Changing a nanobody against Glo, design by design

The target is Glo: MRLLPLLLLFSTSAFASTDCEKAESMLSPSVHLVVQALRLHKQNADHKTIAQWRVNTFNPEIEKIITANELSPKELMSPDLSLTREVYNDVMMRSKIYVGHVYSYSKGTINEDAVEEQRKAINAVVQKFKSICVSQ

The starting nanobody, numbered sequentially rather than by an antibody scheme: QVQLVETGGGLVQAGGSLRLSCATSGFISIDKLVGWYRQAPGKERELVASILFRKSTIYADSVKGRFTISRDNAKNTISLEMNSLKPDDTAVYYCNIFDFDSGWADNWGQGTQVTVSS

Predicted complex (target, then binder):
């Protein structure tokens, strides 16, 4: 009987994909909103334009992402969902902080370094997801 | 740095179909945000469709079920299949690649006109 199972094709990073799938379902739409904020920032959009976008688009969309991806108590305890928890806690929160900083910059109350710091922190999670879930 | 060239635009009657293509000079990988945007006269540029990572596609509500975005990483091509076209789809369509590895570089094509007559 020849059956060495091809379960060797299930490396934990390539197909342990429940964590990657759940993380992606939050990360991808969140990053899309962050990119919109970045574009407003680079265009030097005034604070009224940013506030309008924030109220009409960012706030309702980020809350939909959070609500759709709330973790059950069992999922919160799962050792198999560590990246999902990182994305849920860090990227969701950091996306709100980043958008707030883009707004504050447009009002002249913070500098570019503060905005860039949050972008880099979000990018660190993007790169971690890519390394774990996308590499190859 | 990345050059993007859109083709496939033109004039089409309502109910018709078009396929837009975007040839890129740089490597497309699933870790880049790729998409199609459009801008009608007097309006803001708006997202039509995007792909990020393995399967994360986003479509504007106005095009869901009619438009399909795809990419061919081996050919460095991003495509938009447009079916059941409506006059409201008339716009200049732009290809976009957003690269997270290059300091979040935002790369746009020159655009291609799509005109849908009634």
């Amino acid at each position: 009987m020849r059956l060495l199972p091809l379960l060797l094709l299930f490396s934990t990073s390539a197909f342990a994909s429940t964590d990657c799938e759940k993380a992606e379902s939050m990360l991808s739409p969140s990053v899309h909103l962050v990119v919109q904020a970045l574009r407003l920032h680079k265009q030097n959009a005034d604070h009224k334009t940013i506030a309008q976008w924030r109220v009409n688009t960012f706030n309702p969309e980020i809350e939909k992402i959070i609500t759709a991806n709330e973790l059950s108590p069992k999922e919160l305890m799962s050792p198999d969902l560590s990246l999902t928890r990182e994305v849920y806690n860090d990227v969701m929160m950091r996306s709100k902080i980043y958008v707030g900083h883009v707004y504050s910059y447009s009002k002249g109350t913070i500098n570019e370094d503060a905005v860039e710091e949050q972008r880099k922190a979000i990018n660190a999670v993007v790169q971690k997801f890519k390394s774990i879930c996308v590499s190859q | 740095q990345v050059q993007l060239v859109e083709t496939g635009g033109g004039l089409v009657q309502a109910g018709g179909s078009l396929r837009l293509s975007c040839a890129t000079s740089g490597f497309i990988s699933i870790d880049k945000l790729v998409g199609w945007y459009r801008q009608a006269p007097g309006k803001e540029r708006e997202l039509v469709a995007s792909i990020l990572f393995r399967k994360s596609t986003i479509y504007a509500d106005s095009v869901k079920g009619r438009f399909t975005i795809s990419r061919d990483n081996a050919k460095n091509t991003i495509s938009l299949e447009m079916n059941s076209l409506k006059p409201d789809d008339t716009a200049v369509y732009y290809c976009n690649i957003f690269d997270f590895d290059s300091g979040w570089a935002d790369n746009w094509g020159q655009g291609t006109q799509v005109t849908v007559s009634s």

Every structure here is computed, and every verdict on binding comes from a prediction of the interface, not from a measurement.

We begin with D31E/D106S. The binder's Asp31, in CDR1, forms a salt bridge with Glo's Lys130, and Asp106, in CDR3, forms one with Glo's Arg39. The result is a predicted loss, so the starting sequence remains our reference, the best design so far. Glu31 keeps its bridge, but Ser106 has no steady partner, making the missing charge opposite Arg39 the likelier cause.

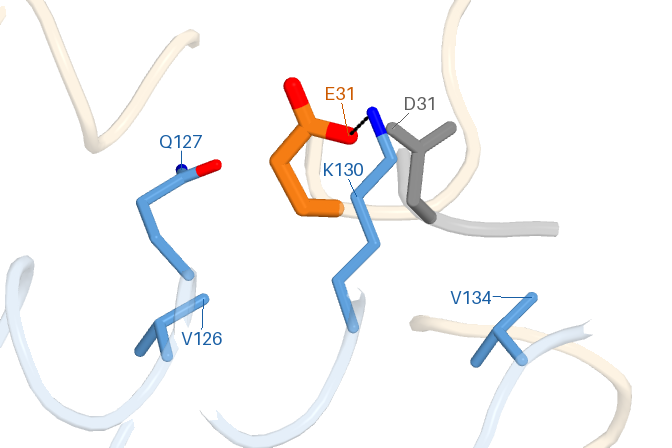
D31E near Glo's Val126, Gln127, Lys130 and Val134, with the old side chain gray, the new one orange and target residues blue. The close-ups each come from a single predicted structure, whose polar contacts are dashed; a bond that most other predictions lack is treated as absent in the text.

Now take I30S alone. Ile30, in CDR1, rests against the target's Val134. Computed binding goes up, and this design becomes the reference. Ser30 only grazes Val134, so that hydrophobic contact seems dispensable, though the contacts do not explain the gain.

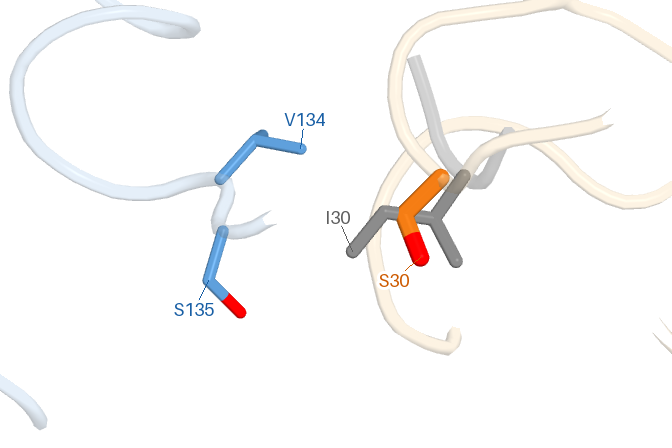
I30S beside Glo's Val134 and Ser135.

D31W/D106L puts hydrophobic side chains in place of the aspartates paired with Glo's Lys130 and Arg39. Predicted affinity decreases sharply. Trp31 lies across the target's Val126, Gln127 and Lys130, and Leu106 touches Arg39, but both salt bridges are gone. Arg39 also loses its hydrogen bonds to the binder's Tyr37 and Asn96 and sits near the like charge of the binder's Arg45. Nonpolar contact is apparently a poor substitute for this polar network.

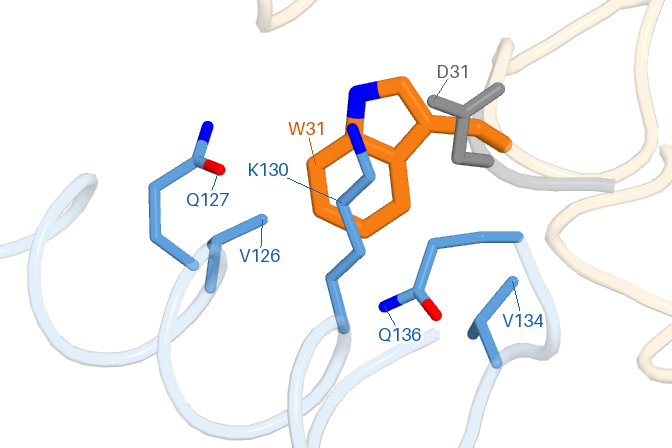
D31W with Glo's Val126, Gln127, Lys130 and Val134.

Next is L52Y/F100T. Leu52, in CDR2, touches Glo's Ser28, Val31 and His32, while Phe100, in CDR3, covers Glo's Val31, Val35 and Val126. This design comes out behind in the prediction. Tyr52 lets go of His32, and Thr100 offers only a backbone hydrogen bond to the target's Gln127. Uncovering the valines plausibly hurts, but either change could be responsible.

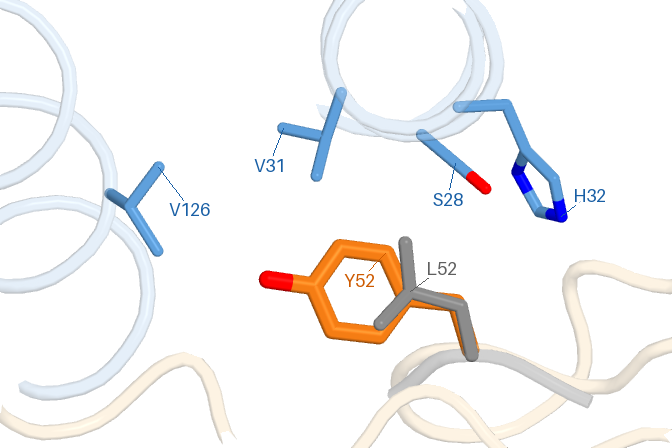
L52Y among Glo's Ser28, Val31, His32 and Val126.

L52R/F98E replaces that same leucine along with CDR3's Phe98, which leans on the target's Val35 and Leu38. The pair is predicted to be strongly deleterious. Arg52 still reaches Ser28 and Val31, and Glu98 hydrogen-bonds to Glo's His32, but Tyr37 and Asn96 again release Arg39. Charged groups are probably costly to bury against this largely nonpolar helix face.

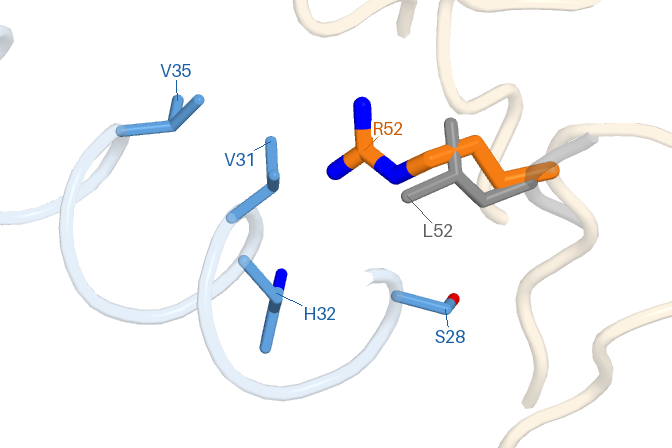
L52R with Glo's Ser28, Val31, His32 and Val35.

With R54P/S56G we turn to two CDR2 residues that hold Glo's Glu24, Arg54 by a salt bridge and Ser56 by hydrogen bonds. Computed binding goes down. Pro54 hardly reaches the target, and Gly56 bonds to Glu24 and Ser28 through backbone alone. Losing the side-chain grip on Glu24 is a reasonable explanation, although proline and glycine may also alter the loop's shape.

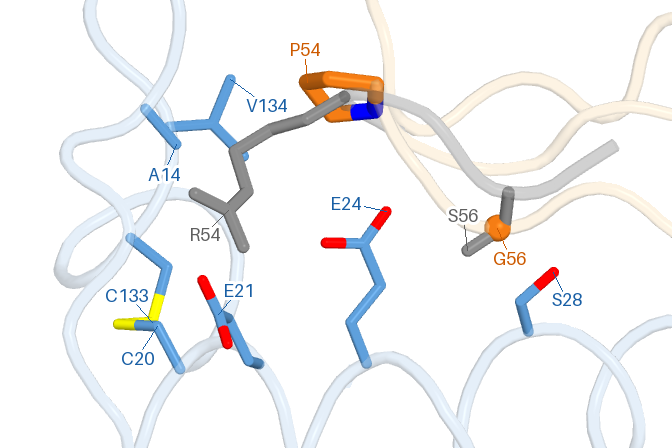
R54P/S56G near Glo's Glu21, Glu24, Ser28 and Val134.

Consider F27I/K55Y. The binder's Phe27, in CDR1, has no lasting target contact, and Lys55, in CDR2, just brushes Glo's Glu24. The prediction is essentially unchanged, so we keep the reference. Ile27 also stays clear of the target, and Tyr55 bonds to Glu24 through the backbone, which suggests that neither side chain matters much.

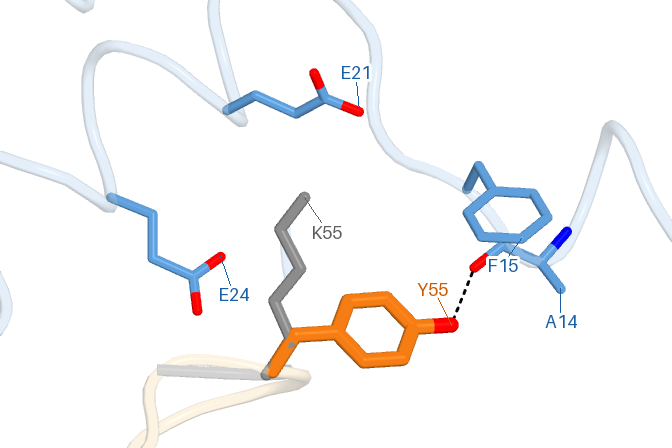
K55Y near Glo's Phe15, Glu21 and Glu24.

S30E revisits the CDR1 serine that grazes the target's Val134. It is predicted to be neutral and is not carried forward. Glu30 only skims Val134 and Ser135, as we might expect at a rim where a charge can remain in water.

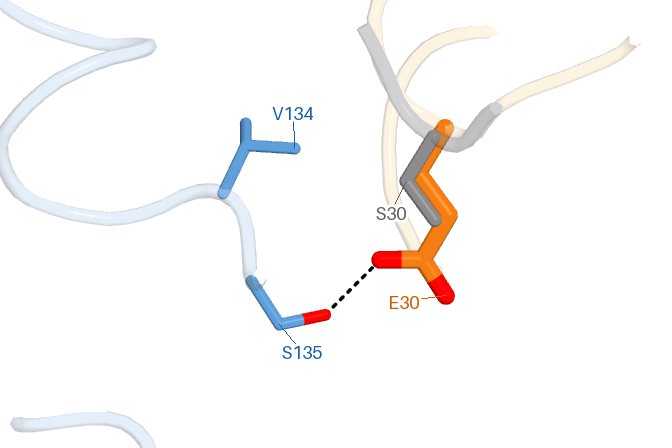
S30E beside Glo's Val134 and Ser135.

In D31N/F98A, the changes fall on the aspartate bridging to Glo's Lys130 and the phenylalanine against Glo's Val35 and Leu38. Here we get a large predicted loss. Asn31 touches Lys130 without a salt bridge, Ala98 makes scant contact, and the whole nanobody shifts, with Phe100 leaving the target's Val31 and Val126. Alanine may be too small to support the interface, though the lost charge could contribute.

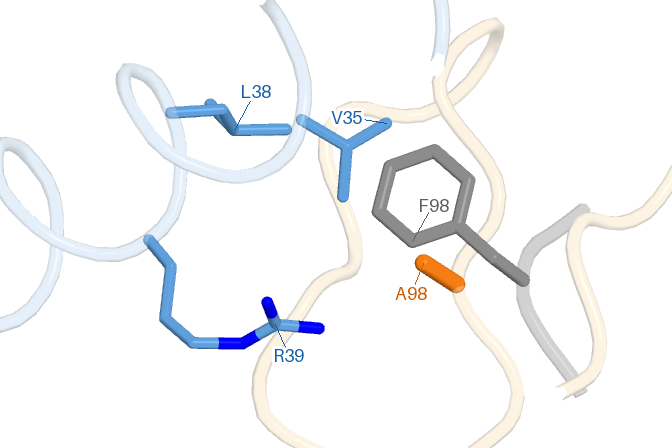
F98A facing Glo's Val35, Leu38 and Arg39.

F98V/G103Q changes the same phenylalanine together with CDR3's Gly103, which lies just within reach of the target's Arg119. The design comes out ahead in the prediction and is our new reference. Val98 keeps the contact with Val35, Gln103 remains marginal, and the binder's Trp104 now also meets Glo's Val31 and Val35. A compact hydrophobic residue may give the tryptophan room to settle, but neither change is tested alone.

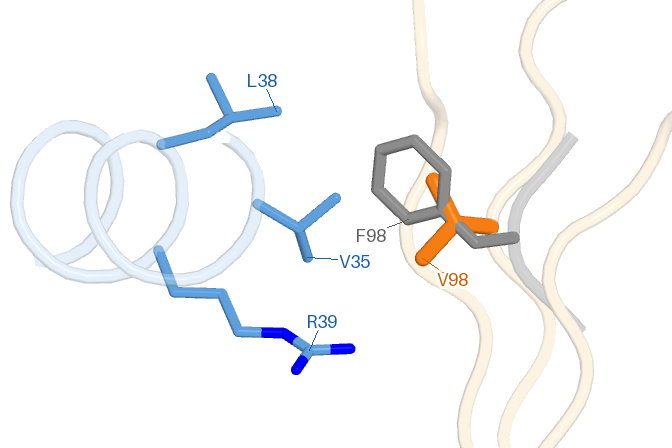
F98V facing Glo's Val35, Leu38 and Arg39.

Then comes K55R/F100L. Lys55 sits loosely by Glo's Glu21 and Glu24, and Phe100 contacts Glo's Val31 and Val126. Predicted affinity holds about level, and the reference stands. Arg55 gains a salt bridge to Glu21, while Leu100 keeps Val31 but gives up Val126. Leucine may be hydrophobic enough here, or the two effects may cancel.

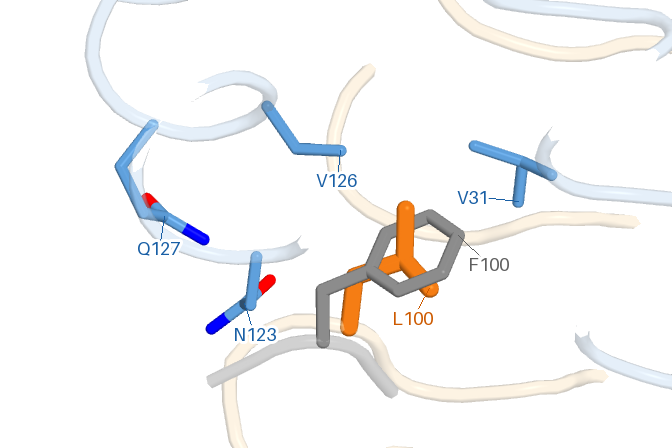
F100L with Glo's Val31, Asn123, Val126 and Gln127.

S30I/F53N restores isoleucine near the target's Val134 and replaces CDR2's Phe53, which nestles among Glo's Glu24, Leu27, Val126, Phe129, Lys130 and Val134. Computed binding goes down steeply. Ile30 finds no steady contact, and Asn53 retains only Val134. Reversing the earlier gain may cost something, but the likelier main cause is a small polar residue leaving a hydrophobic pocket unfilled.

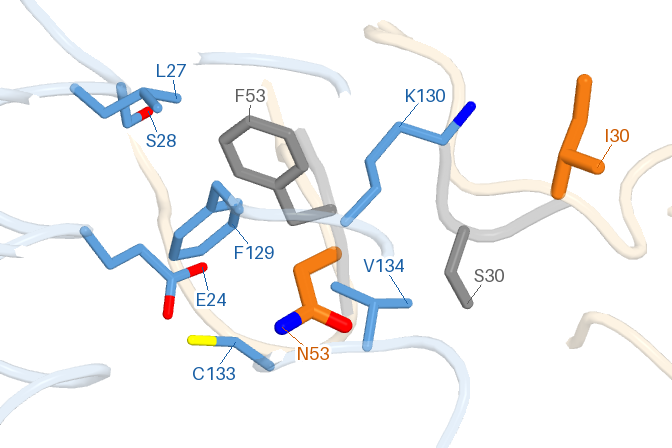
S30I/F53N with Glo's Glu24, Leu27, Phe129, Lys130 and Val134.

F53M/V98S tries methionine in that pocket and serine for the valine touching Glo's Val35. This falls far behind in the prediction. Met53 reaches only Phe129 and Val134, while Ser98 trades Val35 for a hydrogen bond to Arg39, which loses its bond to the binder's Tyr37. Both sites give up nonpolar contact, so both may share the blame.

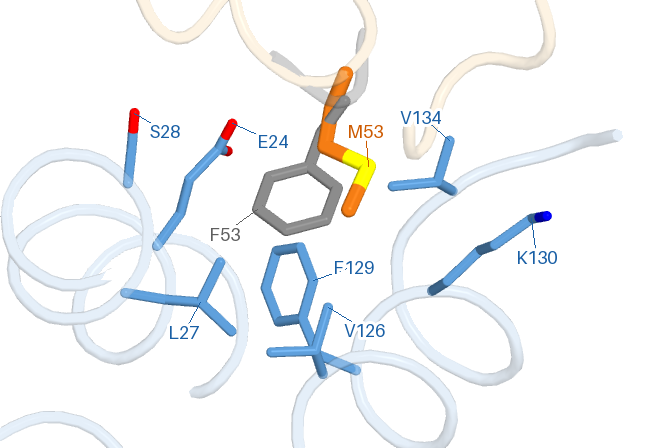
F53M among Glo's Leu27, Val126, Phe129, Lys130 and Val134.

Now look at D101E/D106F, both in CDR3. Asp101 hydrogen-bonds to Glo's Gln127 and pairs with Lys130, and Asp106 pairs with Arg39. Predicted affinity decreases by a wide margin. Glu101 preserves its interactions. Phe106 spreads over the target's Val35, Leu38, Arg39 and Lys42, yet the salt bridge disappears, along with the bonds from Tyr37 and Asn96. As with leucine, added bulk seems unable to replace Arg39's polar partners.

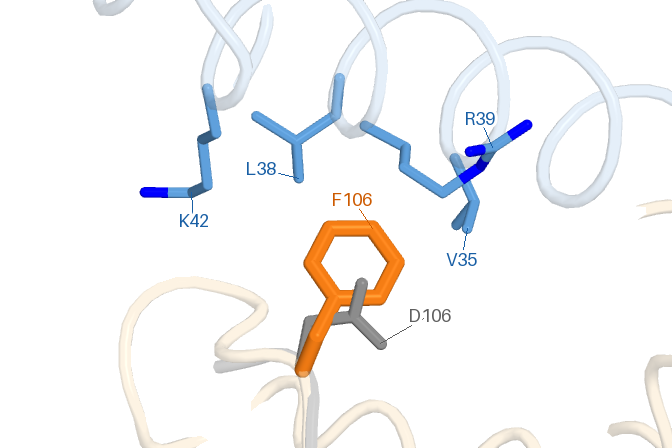
D106F with Glo's Val35, Leu38, Arg39 and Lys42.

S102D alters a CDR3 serine with no steady contact on Glo. Computed binding stays about the same, and we retain the serine. Asp102 finds no partner either, so its charge presumably faces solvent.

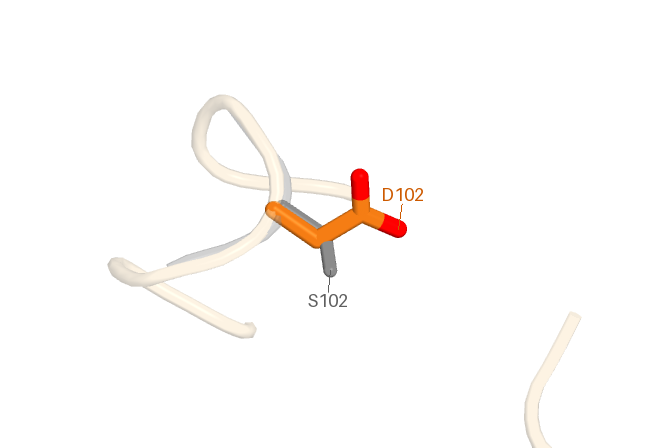
S102D, with no target residue close enough to be drawn.

In L33E/D101G, the binder's Leu33, in CDR1, starts out against Glo's His32, and Asp101 is bonded to Glo's Gln127 and Lys130. The pair brings a predicted gain and becomes the reference. Glu33 hydrogen-bonds to His32, while Gly101 gives up the salt bridge and makes a backbone hydrogen bond to the target's Asn123. A polar partner may suit the histidine, and glycine may let CDR3 fit more closely, but we cannot divide the credit.

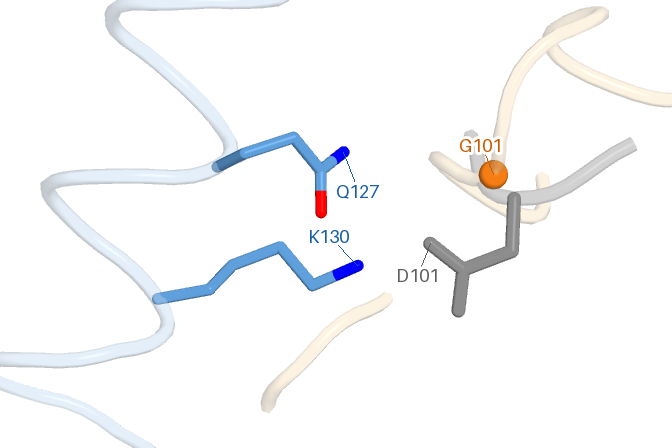
D101G near Glo's Gln127 and Lys130.

S30D/L52F changes the serine at the edge of Glo's Val134 and the leucine now touching Glo's Ser28 and His32. It is predicted to be deleterious. Asp30 remains peripheral, while Phe52 exchanges His32 for Val31. Since glutamate was tolerated at position 30, suspicion falls on position 52, where tyrosine and arginine also lost touch with His32.

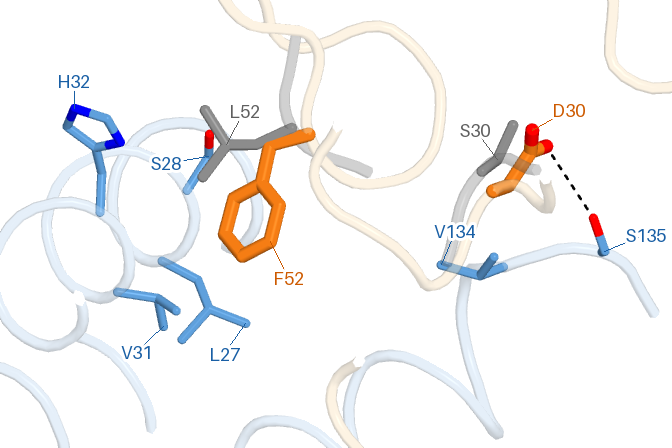
S30D/L52F with Glo's Ser28, Val31, His32 and Val134.

S50Y/R54W places two aromatic residues in CDR2. Ser50 lightly touches Glo's His32, and Arg54 forms a salt bridge with Glo's Glu24 and contacts Val134. The outcome is a large predicted loss. Tyr50 presses against His32, and Trp54 meets the target's Ala16, Cys20, Glu24, Phe129 and Val134, but the bridge is gone and the binder's Phe100 moves off Val35. The missing charge and crowding are both plausible causes.

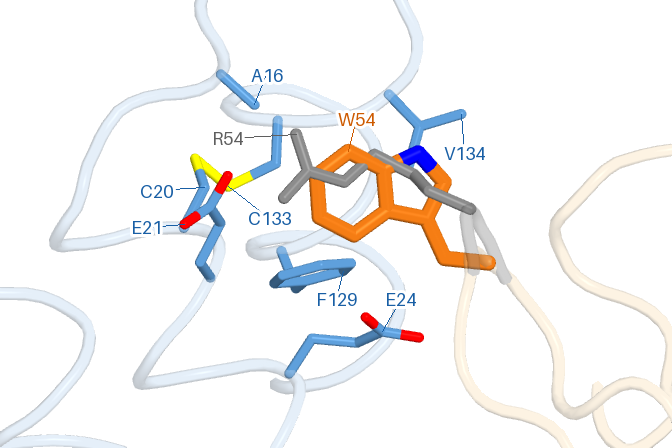
R54W with Glo's Ala16, Cys20, Glu24, Phe129 and Val134.

The best design overall therefore carries I30S/L33E/F98V/D101G/G103Q. It comes out far ahead of the start in the prediction, with a confidently modelled interface.

Its sequence is: QVQLVETGGGLVQAGGSLRLSCATSGFISSDKEVGWYRQAPGKERELVASILFRKSTIYADSVKGRFTISRDNAKNTISLEMNSLKPDDTAVYYCNIVDFGSQWADNWGQGTQVTVSS

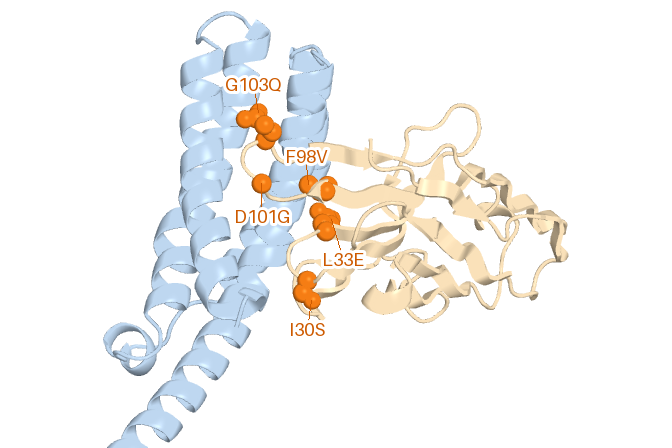
The final complex, with Glo pale blue, the nanobody pale orange and the side chains that differ from the start as orange spheres.

So what does Glo want from a binder? Bearing in mind that most changes came in pairs, the predictions favor a hydrophobic center on its helices. That means phenylalanine at binder position 53 against Glo's Leu27, Val126 and Phe129, leucine at 52, a compact valine at 98 against Glo's Val35, and phenylalanine or perhaps leucine at 100 over Glo's Val31. The binder's Trp104 has broad contacts, from Glo's Val31 and Leu38 across to Ile122 and Asn123, though it was never varied.

Around that center, the predictions favor matched polar partners: Asp106, supported by Tyr37 and Asn96, for the target's Arg39, and Arg54 and Ser56 for its Glu24. They also favor Glu33 opposite Glo's His32 in combination with Gly101, and serine over isoleucine at 30. Asp31 is worth keeping by default, while binder positions 27, 55 and 102 appear tolerant. What they disfavor is a polar or very small residue at 98, shrinking the ring at 53, enlarging 52, and trading the charge at 54 or 106 for hydrophobic bulk, even when that bulk touches more of the target.